# Reading the interface of a YqfC minibinder

The starting design is an 86-residue minibinder, modelled with its strands and neighbouring loops against the sporulation protein YqfC from Blautia.

Target sequence: MKKNRPWKEQMVSALELPADLAYSEPIVTLTGTTEALIENYKCILVYTESEIVILTLRGKVSICGKNLEILWYTPQEMKITGTISSVFPQKLSG

Starting design: SPAEPYVLSDEEFEEAVERMRELRESKGKPVKVQLDDNVAAFFFKNGSLAVQDSDGHKVVLAGVEGMSAEDIVRKAFAEINALRAQ

A model of the two together, with the target as the first chain:
């Protein structure tokens, strides 16, 4: 699983990223108070009008507010719209 | 390397269908429904269905408004299993 790509693994390791989970750090970009772009997420854990919780490599990220919705997603990116009041990243102990 | 496909028993399939009916009854409100232990779904605002598994595979199904809940569940698992096979 984690050790099956010799030269590509070395290239990734030269950039100091773990091979199986490390290609990209999670990124949250807020535009004003009404939009968030989430990059490099694993999955959506909670989806409600007041809270969206996503799982990332580094833990959970909670987006809280009002009238929240996921406008679209791809395997790598997700756009959230609504009135955003907070973004709360929380590490998972491993 | 490909991951194994999800294969539902008749009981698991019937439960997934009931979960899909619940999701459709939400009338597009933000909610995620677990179809089985591994696969969950929710609707986008435009009516497309998001489907994800516990391994991070994700697909979007368009044009599901006229499909039965049974056919949606079959398609959801077929599409997720196709991603797992890649």
């Amino acid at each position: 699983m984690k050790k099956n790509r010799p030269w590509k693994e070395q290239m990734v390791s030269a950039l100091e990223l773990p091979a199986d989970l490390a290609y990209s750090e999670p990124i949250v970009t807020l535009t004003g108070t009404t939009e968030a772009l989430i990059e490099n997420y694993k999955c959506i854990l909670v989806y409600t009008e007041s809270e969206i919780v996503i799982l990332t490599l580094r833990g959970k990220v909670s987006i809280c507010g009002k009238n929240l919705e996921i406008l679209w997603y791809t395997p790598q990116e997700m756009k959230i719209t609504g009135t955003i009041s907070s973004v709360f990243p929380q590490k998972l102990s491993g | 390397s490909p991951a194994e496909p999800y294969v539902l028993s008749d009981e698991e399939f019937e439960e997934a269908v009931e979960r899909m009916r619940e999701l459709r009854e939400s009338k597009g409100k933000p909610v995620k429904v677990q179809l089985d232990d591994n696969v969950a779904a929710f609707f986008f605002k435009n009516g497309s269905l998001a489907v994800q598994d516990s391994d991070g595979h994700k697909v979007v199904l368009a044009g599901v408004e006229g499909m039965s809940a049974e056919d949606i569940v079959r398609k959801a698992f077929a599409e997720i299993n196709a991603l797992r096979a890649q």

Binder Phe42 and Phe44 cover a largely hydrophobic patch that includes target Ile44, Tyr47, Ile70 and Tyr73. Around them, binder Lys32, Gln52 and Lys58 hydrogen-bond to the target's backbone. All structures and mutation effects here come from computed predictions of the interface, not from measurement.

## 1. K45M

Problem: What happens when K45M puts methionine in a binder loop?

Solution: The mutant is predicted to bind far worse than the start. Binder Lys45 forms a salt bridge with target Glu69, whereas the mutant has no reliable placement. Methionine is similarly long but neutral, which suggests that charge matters.

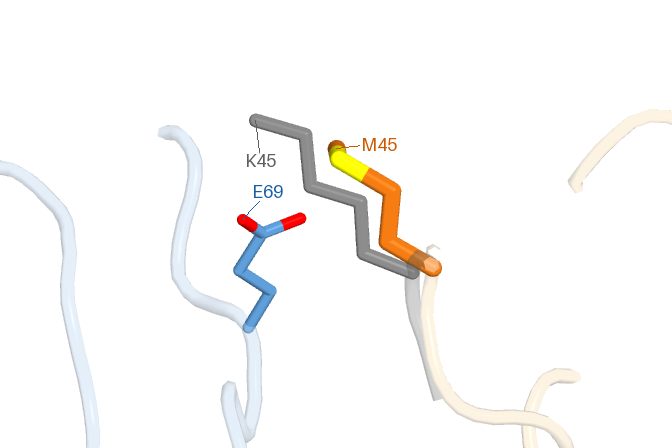
K45M overlaid on the earlier pose, with the old side chain gray, the new one orange and target Glu69 blue. These views use one predicted model apiece and draw its polar contacts as dashes; the text follows the consensus of the predictions, so the two can differ.

## 2. P30Y

Problem: How does the binder respond to the loop mutation P30Y?

Solution: The calculation strongly disfavors it. Binder Pro30 nestles against target Tyr47, Thr48 and Glu49; with tyrosine, the docking becomes uncertain. Proline's compactness or its restraint of the backbone may be needed.

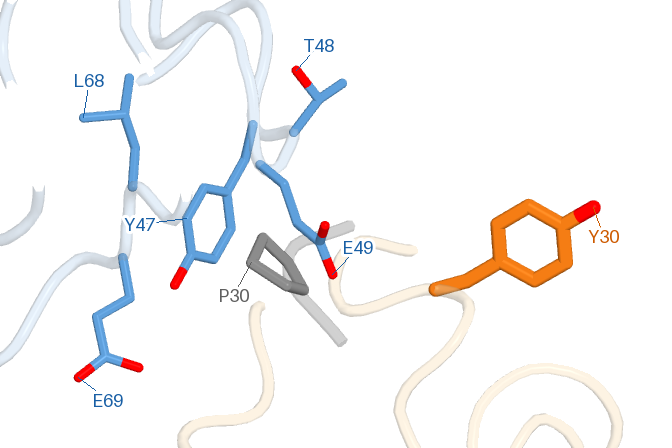
P30Y on the earlier pose, near target Tyr47, Thr48 and Glu49.

## 3. F42Y

Problem: F42Y adds a hydroxyl on the binder's second strand. What follows?

Solution: Predicted binding falls sharply, and no convincing complex emerges. Binder Phe42 lies among target Ile44, Tyr47, Ile70 and Tyr73, where a hydroxyl may lack room or a hydrogen-bond partner.

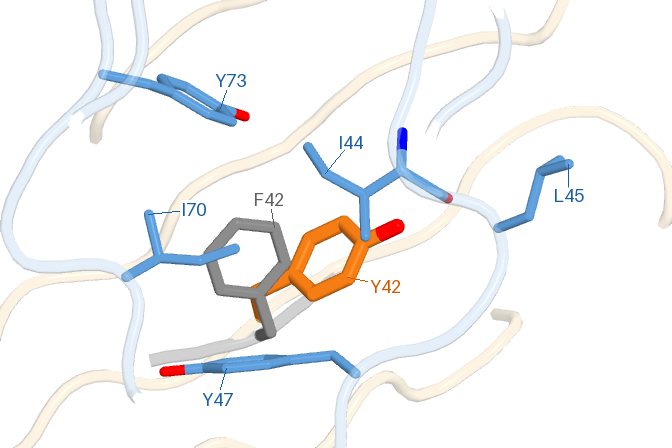
F42Y on the earlier pose, among target Ile44, Tyr47, Ile70 and Tyr73.

## 4. F42V

Problem: What about a smaller hydrophobic residue there, F42V?

Solution: This mutant is also predicted to bind far worse, with no dependable pose. Valine is probably too short to span the patch that phenylalanine covers.

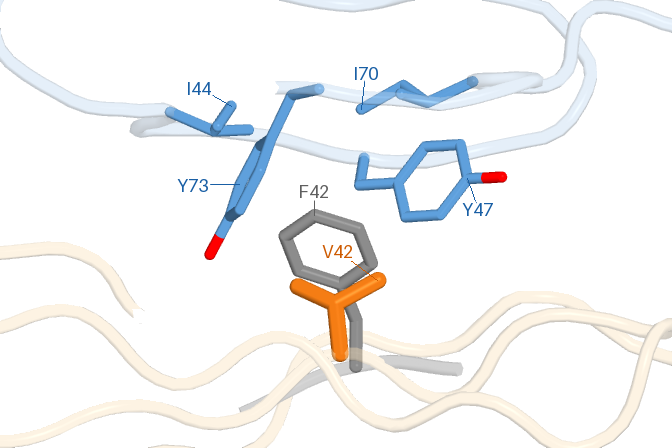
F42V on the earlier pose, with target Ile44, Tyr47, Ile70 and Tyr73.

## 5. K45Y

Problem: How does an aromatic loop residue, K45Y, fare?

Solution: It is heavily disfavored by the calculation, which cannot place the binder reliably. Like methionine, tyrosine offers target Glu69 no positive charge, a likely common cause.

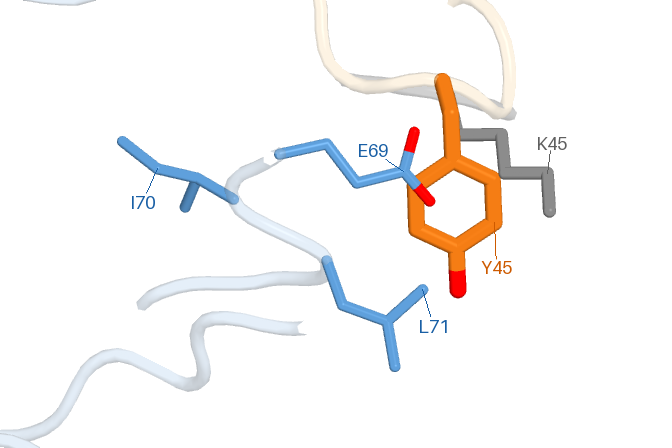
K45Y on the earlier pose, beside target Glu69, Ile70 and Leu71.

## 6. S54L

Problem: S54L trades a small polar loop residue for leucine. What is the effect?

Solution: The mutant is predicted to bind better and becomes the current lead. Binder Ser54 has no consistent target contact, while leucine grazes target Lys42 and Cys43. Extra nonpolar surface may help, though such light contact is a thin explanation.

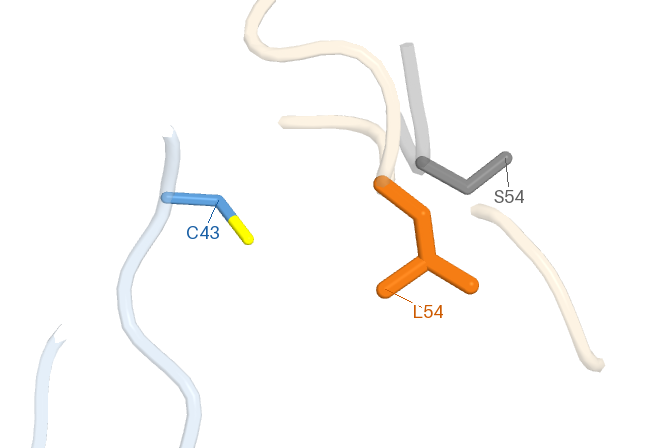
S54L beside target Cys43.

## 7. F44L

Problem: With S54L in place, what does F44L do on the second strand?

Solution: It is predicted to boost binding and is carried forward. Binder Phe44 touches target Ile70, Leu71, Trp72 and Tyr73; leucine keeps only Ile70 and Tyr73. Binder Lys45 gains a backbone-to-backbone hydrogen bond with target Ile70 and contact with Leu71. Target Tyr73 gains a hydrogen bond with binder Gln52 and loses its bond to the backbone of binder Val51. The smaller side chain may let its neighbours settle more favorably.

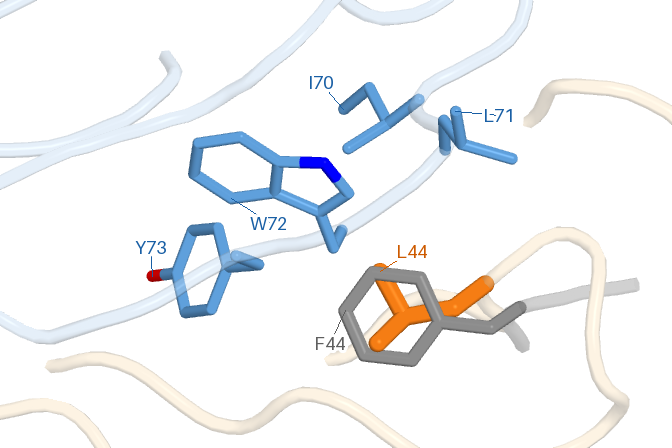
F44L against target Ile70, Leu71, Trp72 and Tyr73.

## 8. F42V

Problem: How does F42V fare now that the current lead carries S54L and F44L?

Solution: Again it is predicted to bind far worse. Valine reaches target Tyr47 but loses Ile44, Ile70 and Tyr73, supporting the idea that the ring's reach matters.

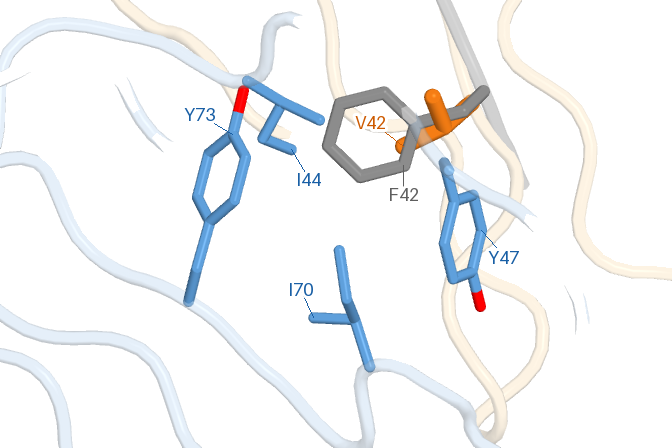
F42V with target Ile44, Tyr47, Ile70 and Tyr73.

## 9. K58T

Problem: What comes of K58T on the binder's fourth strand?

Solution: The calculation disfavors it. Binder Lys58 hydrogen-bonds to the backbone of target Tyr41, Lys42 and Pro75 while resting against Tyr41, Tyr73 and Pro75. Threonine retains only the Tyr73 contact. A new hydrogen bond from binder Lys32 to the backbone of target Ile44 apparently cannot compensate.

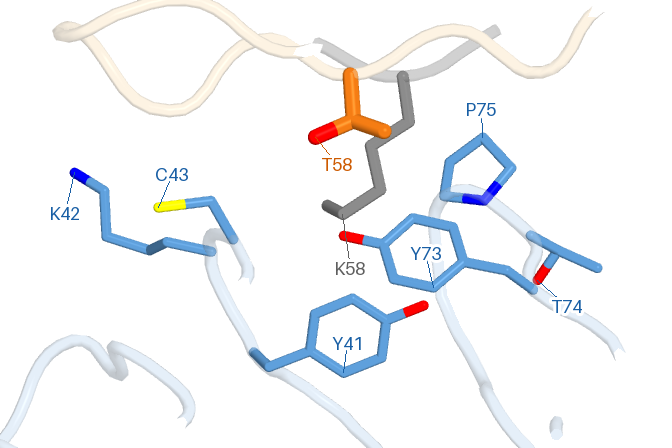
K58T near target Tyr41, Lys42, Tyr73 and Pro75.

## 10. L44G

Problem: L44G removes a second-strand side chain altogether. With what result?

Solution: Binding is predicted to diminish greatly, and the pose becomes uncertain. Glycine cannot replace leucine's packing against target Ile70 and Tyr73, and its flexibility may also loosen the strand.

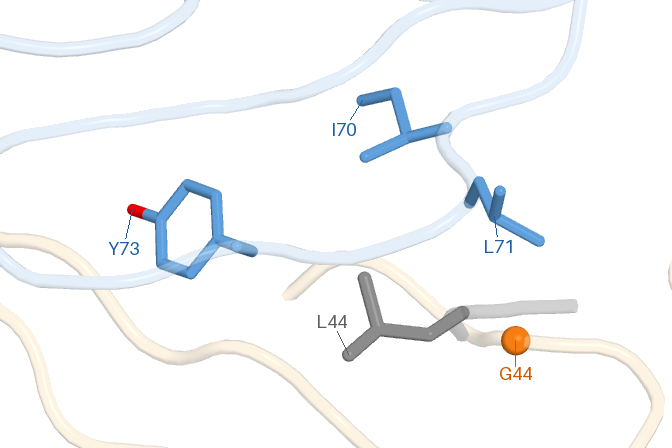
L44G on the earlier pose, with target Ile70, Leu71 and Tyr73.

## 11. D53Q

Problem: What happens when D53Q removes a charge from the third strand?

Solution: The mutant is predicted to bind worse. Binder Asp53 only brushes target Cys43, and glutamine skims Lys42 and Cys43. These faint contacts do not explain the decline.

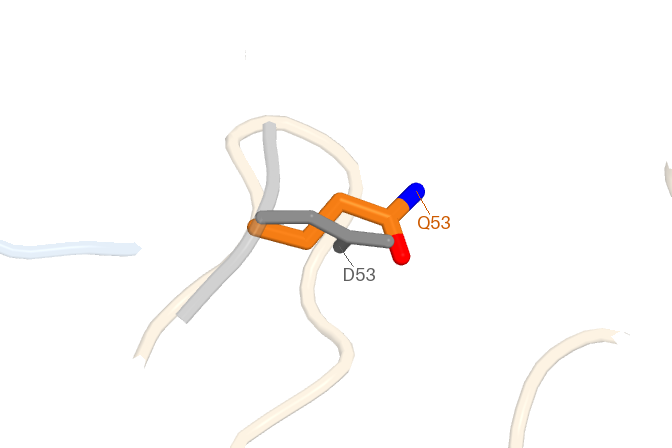
D53Q, with the old binder overlaid on the new pose.

## 12. F42Q

Problem: How does a polar amide, F42Q, fare on the second strand?

Solution: The calculation strongly disfavors it and finds no trustworthy pose. Glutamine presumably cannot reproduce the ring's broad nonpolar contact with the target's isoleucines and tyrosines.

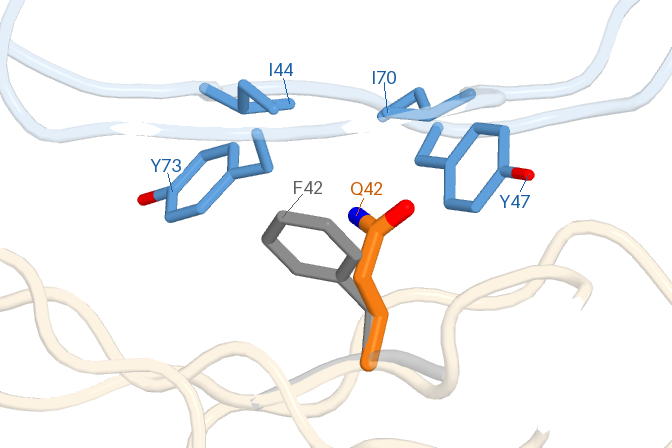
F42Q on the earlier pose, among target Ile44, Tyr47, Ile70 and Tyr73.

## 13. K58A

Problem: K58A trims the fourth-strand lysine to a methyl group. What follows?

Solution: It is predicted to diminish binding. Like threonine, alanine still touches target Tyr73 but gives up the hydrogen bonds and the packing against Tyr41 and Pro75.

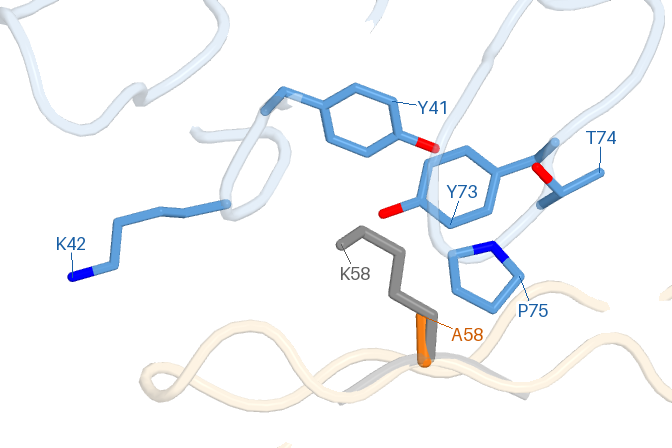
K58A near target Tyr41, Lys42, Tyr73 and Pro75.

## 14. K58Q

Problem: What about a longer, polar replacement, K58Q?

Solution: This mutant is predicted to bind far worse than the current lead and cannot be placed with confidence. Glutamine can donate hydrogen bonds, but the target's backbone carbonyls may call for lysine's reach and charge.

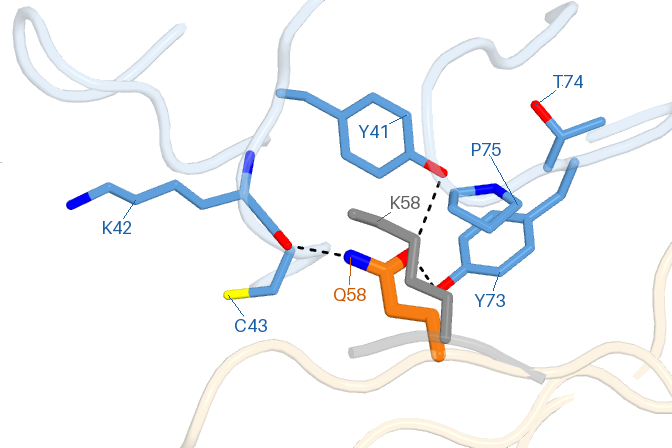
K58Q on the earlier pose, near target Tyr41, Lys42, Tyr73 and Pro75.

## 15. K58L

Problem: And a hydrophobic replacement, K58L?

Solution: It too is strongly disfavored by the calculation. Leucine keeps only target Tyr73, while binder Lys32 gains a hydrogen bond to the backbone of target Ile44. Losing lysine's amino group probably hurts every replacement, but the contacts leave unclear why leucine costs more than threonine or alanine.

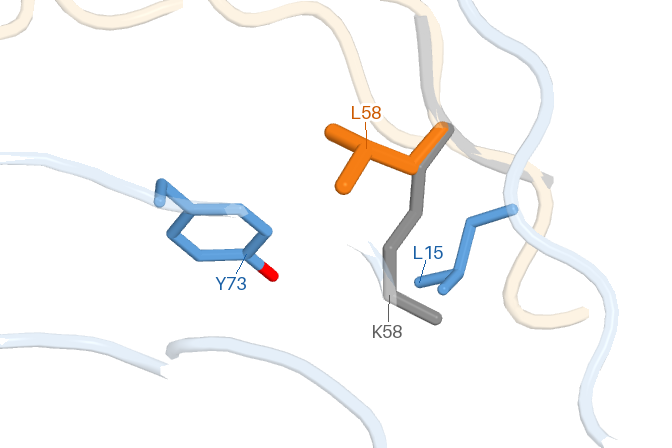
K58L with target Leu15 and Tyr73, the old binder overlaid on the new pose.

## 16. K32L

Problem: What does the same exchange do in a binder loop, as K32L?

Solution: The calculation favors it, making this mutant the current lead. Binder Lys32 lies against target Ile44 and Leu45 and hydrogen-bonds to the latter's backbone; leucine contacts only Ile44. The pose shifts: binder Leu44 leaves target Ile70, and binder Lys45 loses its backbone bond to Ile70 and its contact with target Leu71. Leucine may suit the nonpolar Ile44, but the contacts alone do not explain the gain.

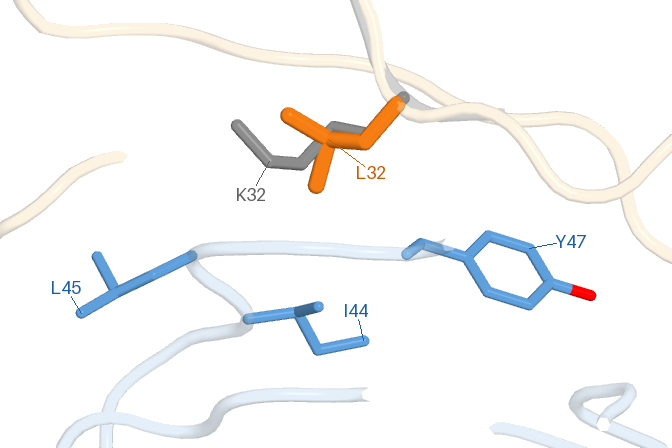
K32L with target Ile44, Leu45 and Tyr47, the old binder overlaid on the new pose.

## 17. V31L

Problem: How does V31L, next door in the loop, compare with the current lead?

Solution: Predicted binding is essentially unchanged. Valine and leucine both form a backbone-to-backbone hydrogen bond with target Tyr47, which probably explains why the swap matters little. It is not kept.

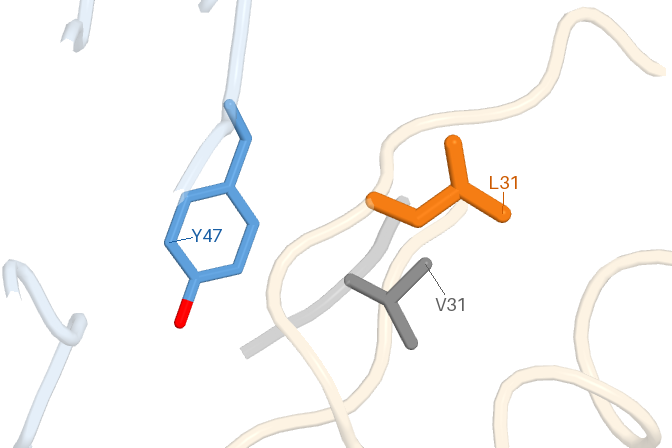
V31L beside target Tyr47.

## 18. V59Y

Problem: V59Y adds a bulky ring to the fourth strand. What is the effect?

Solution: The calculation rates it about the same, so the current lead stays. Binder Val59 scarcely reaches target Tyr73, and tyrosine makes no persistent contact, suggesting that this side chain contributes little.

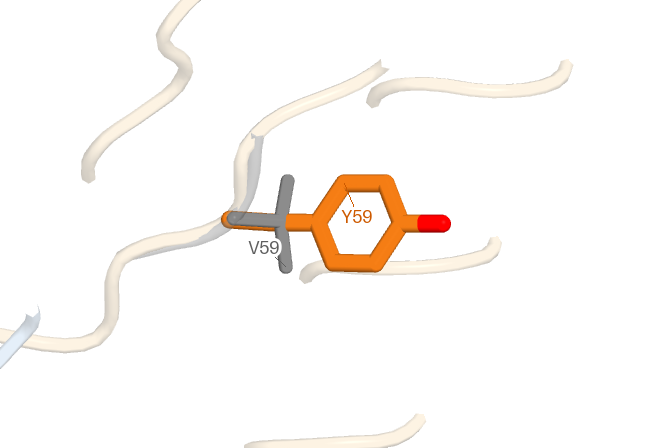
Close-up of the binder's V59Y mutation.

## What this target wants from a binder

The best design combines K32L, F44L and S54L and is predicted to bind far better than the start, with a confidently modelled interface.

Final design: SPAEPYVLSDEEFEEAVERMRELRESKGKPVLVQLDDNVAAFFLKNGSLAVQDLDGHKVVLAGVEGMSAEDIVRKAFAEINALRAQ

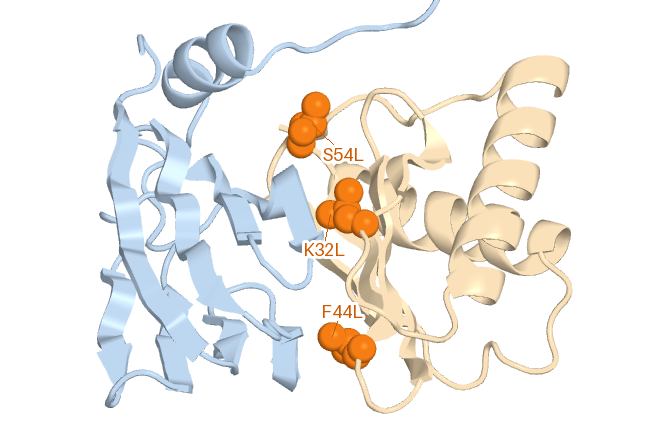
The final complex, with the target pale blue, the binder pale orange and the side chains changed by K32L, F44L and S54L as orange spheres.

The predictions favor phenylalanine at binder position 42, spanning target Ile44, Tyr47, Ile70 and Tyr73, and lysine at 58, reaching the backbone of target Tyr41, Lys42 and Pro75. They also favor compact proline at binder position 30 and lysine at 45 beside target Glu69, although the final model shows that pair packing without the original salt bridge.

Leucine is preferred at binder positions 32 and 44, against target Ile44 and Tyr73 respectively, and at the peripheral position 54. In support, binder Gln52 hydrogen-bonds to target Ile44 and Tyr73, binder Ala50 and Val60 rest on that same tyrosine, and the backbone of binder Val31 pairs with target Tyr47.

In the binder, the predictions argue against smaller or more polar residues at 42, neutral replacements at 45 or 58, tyrosine at 30, glycine at 44 and glutamine at 53. They are indifferent to the larger side chains tried at 31 and 59.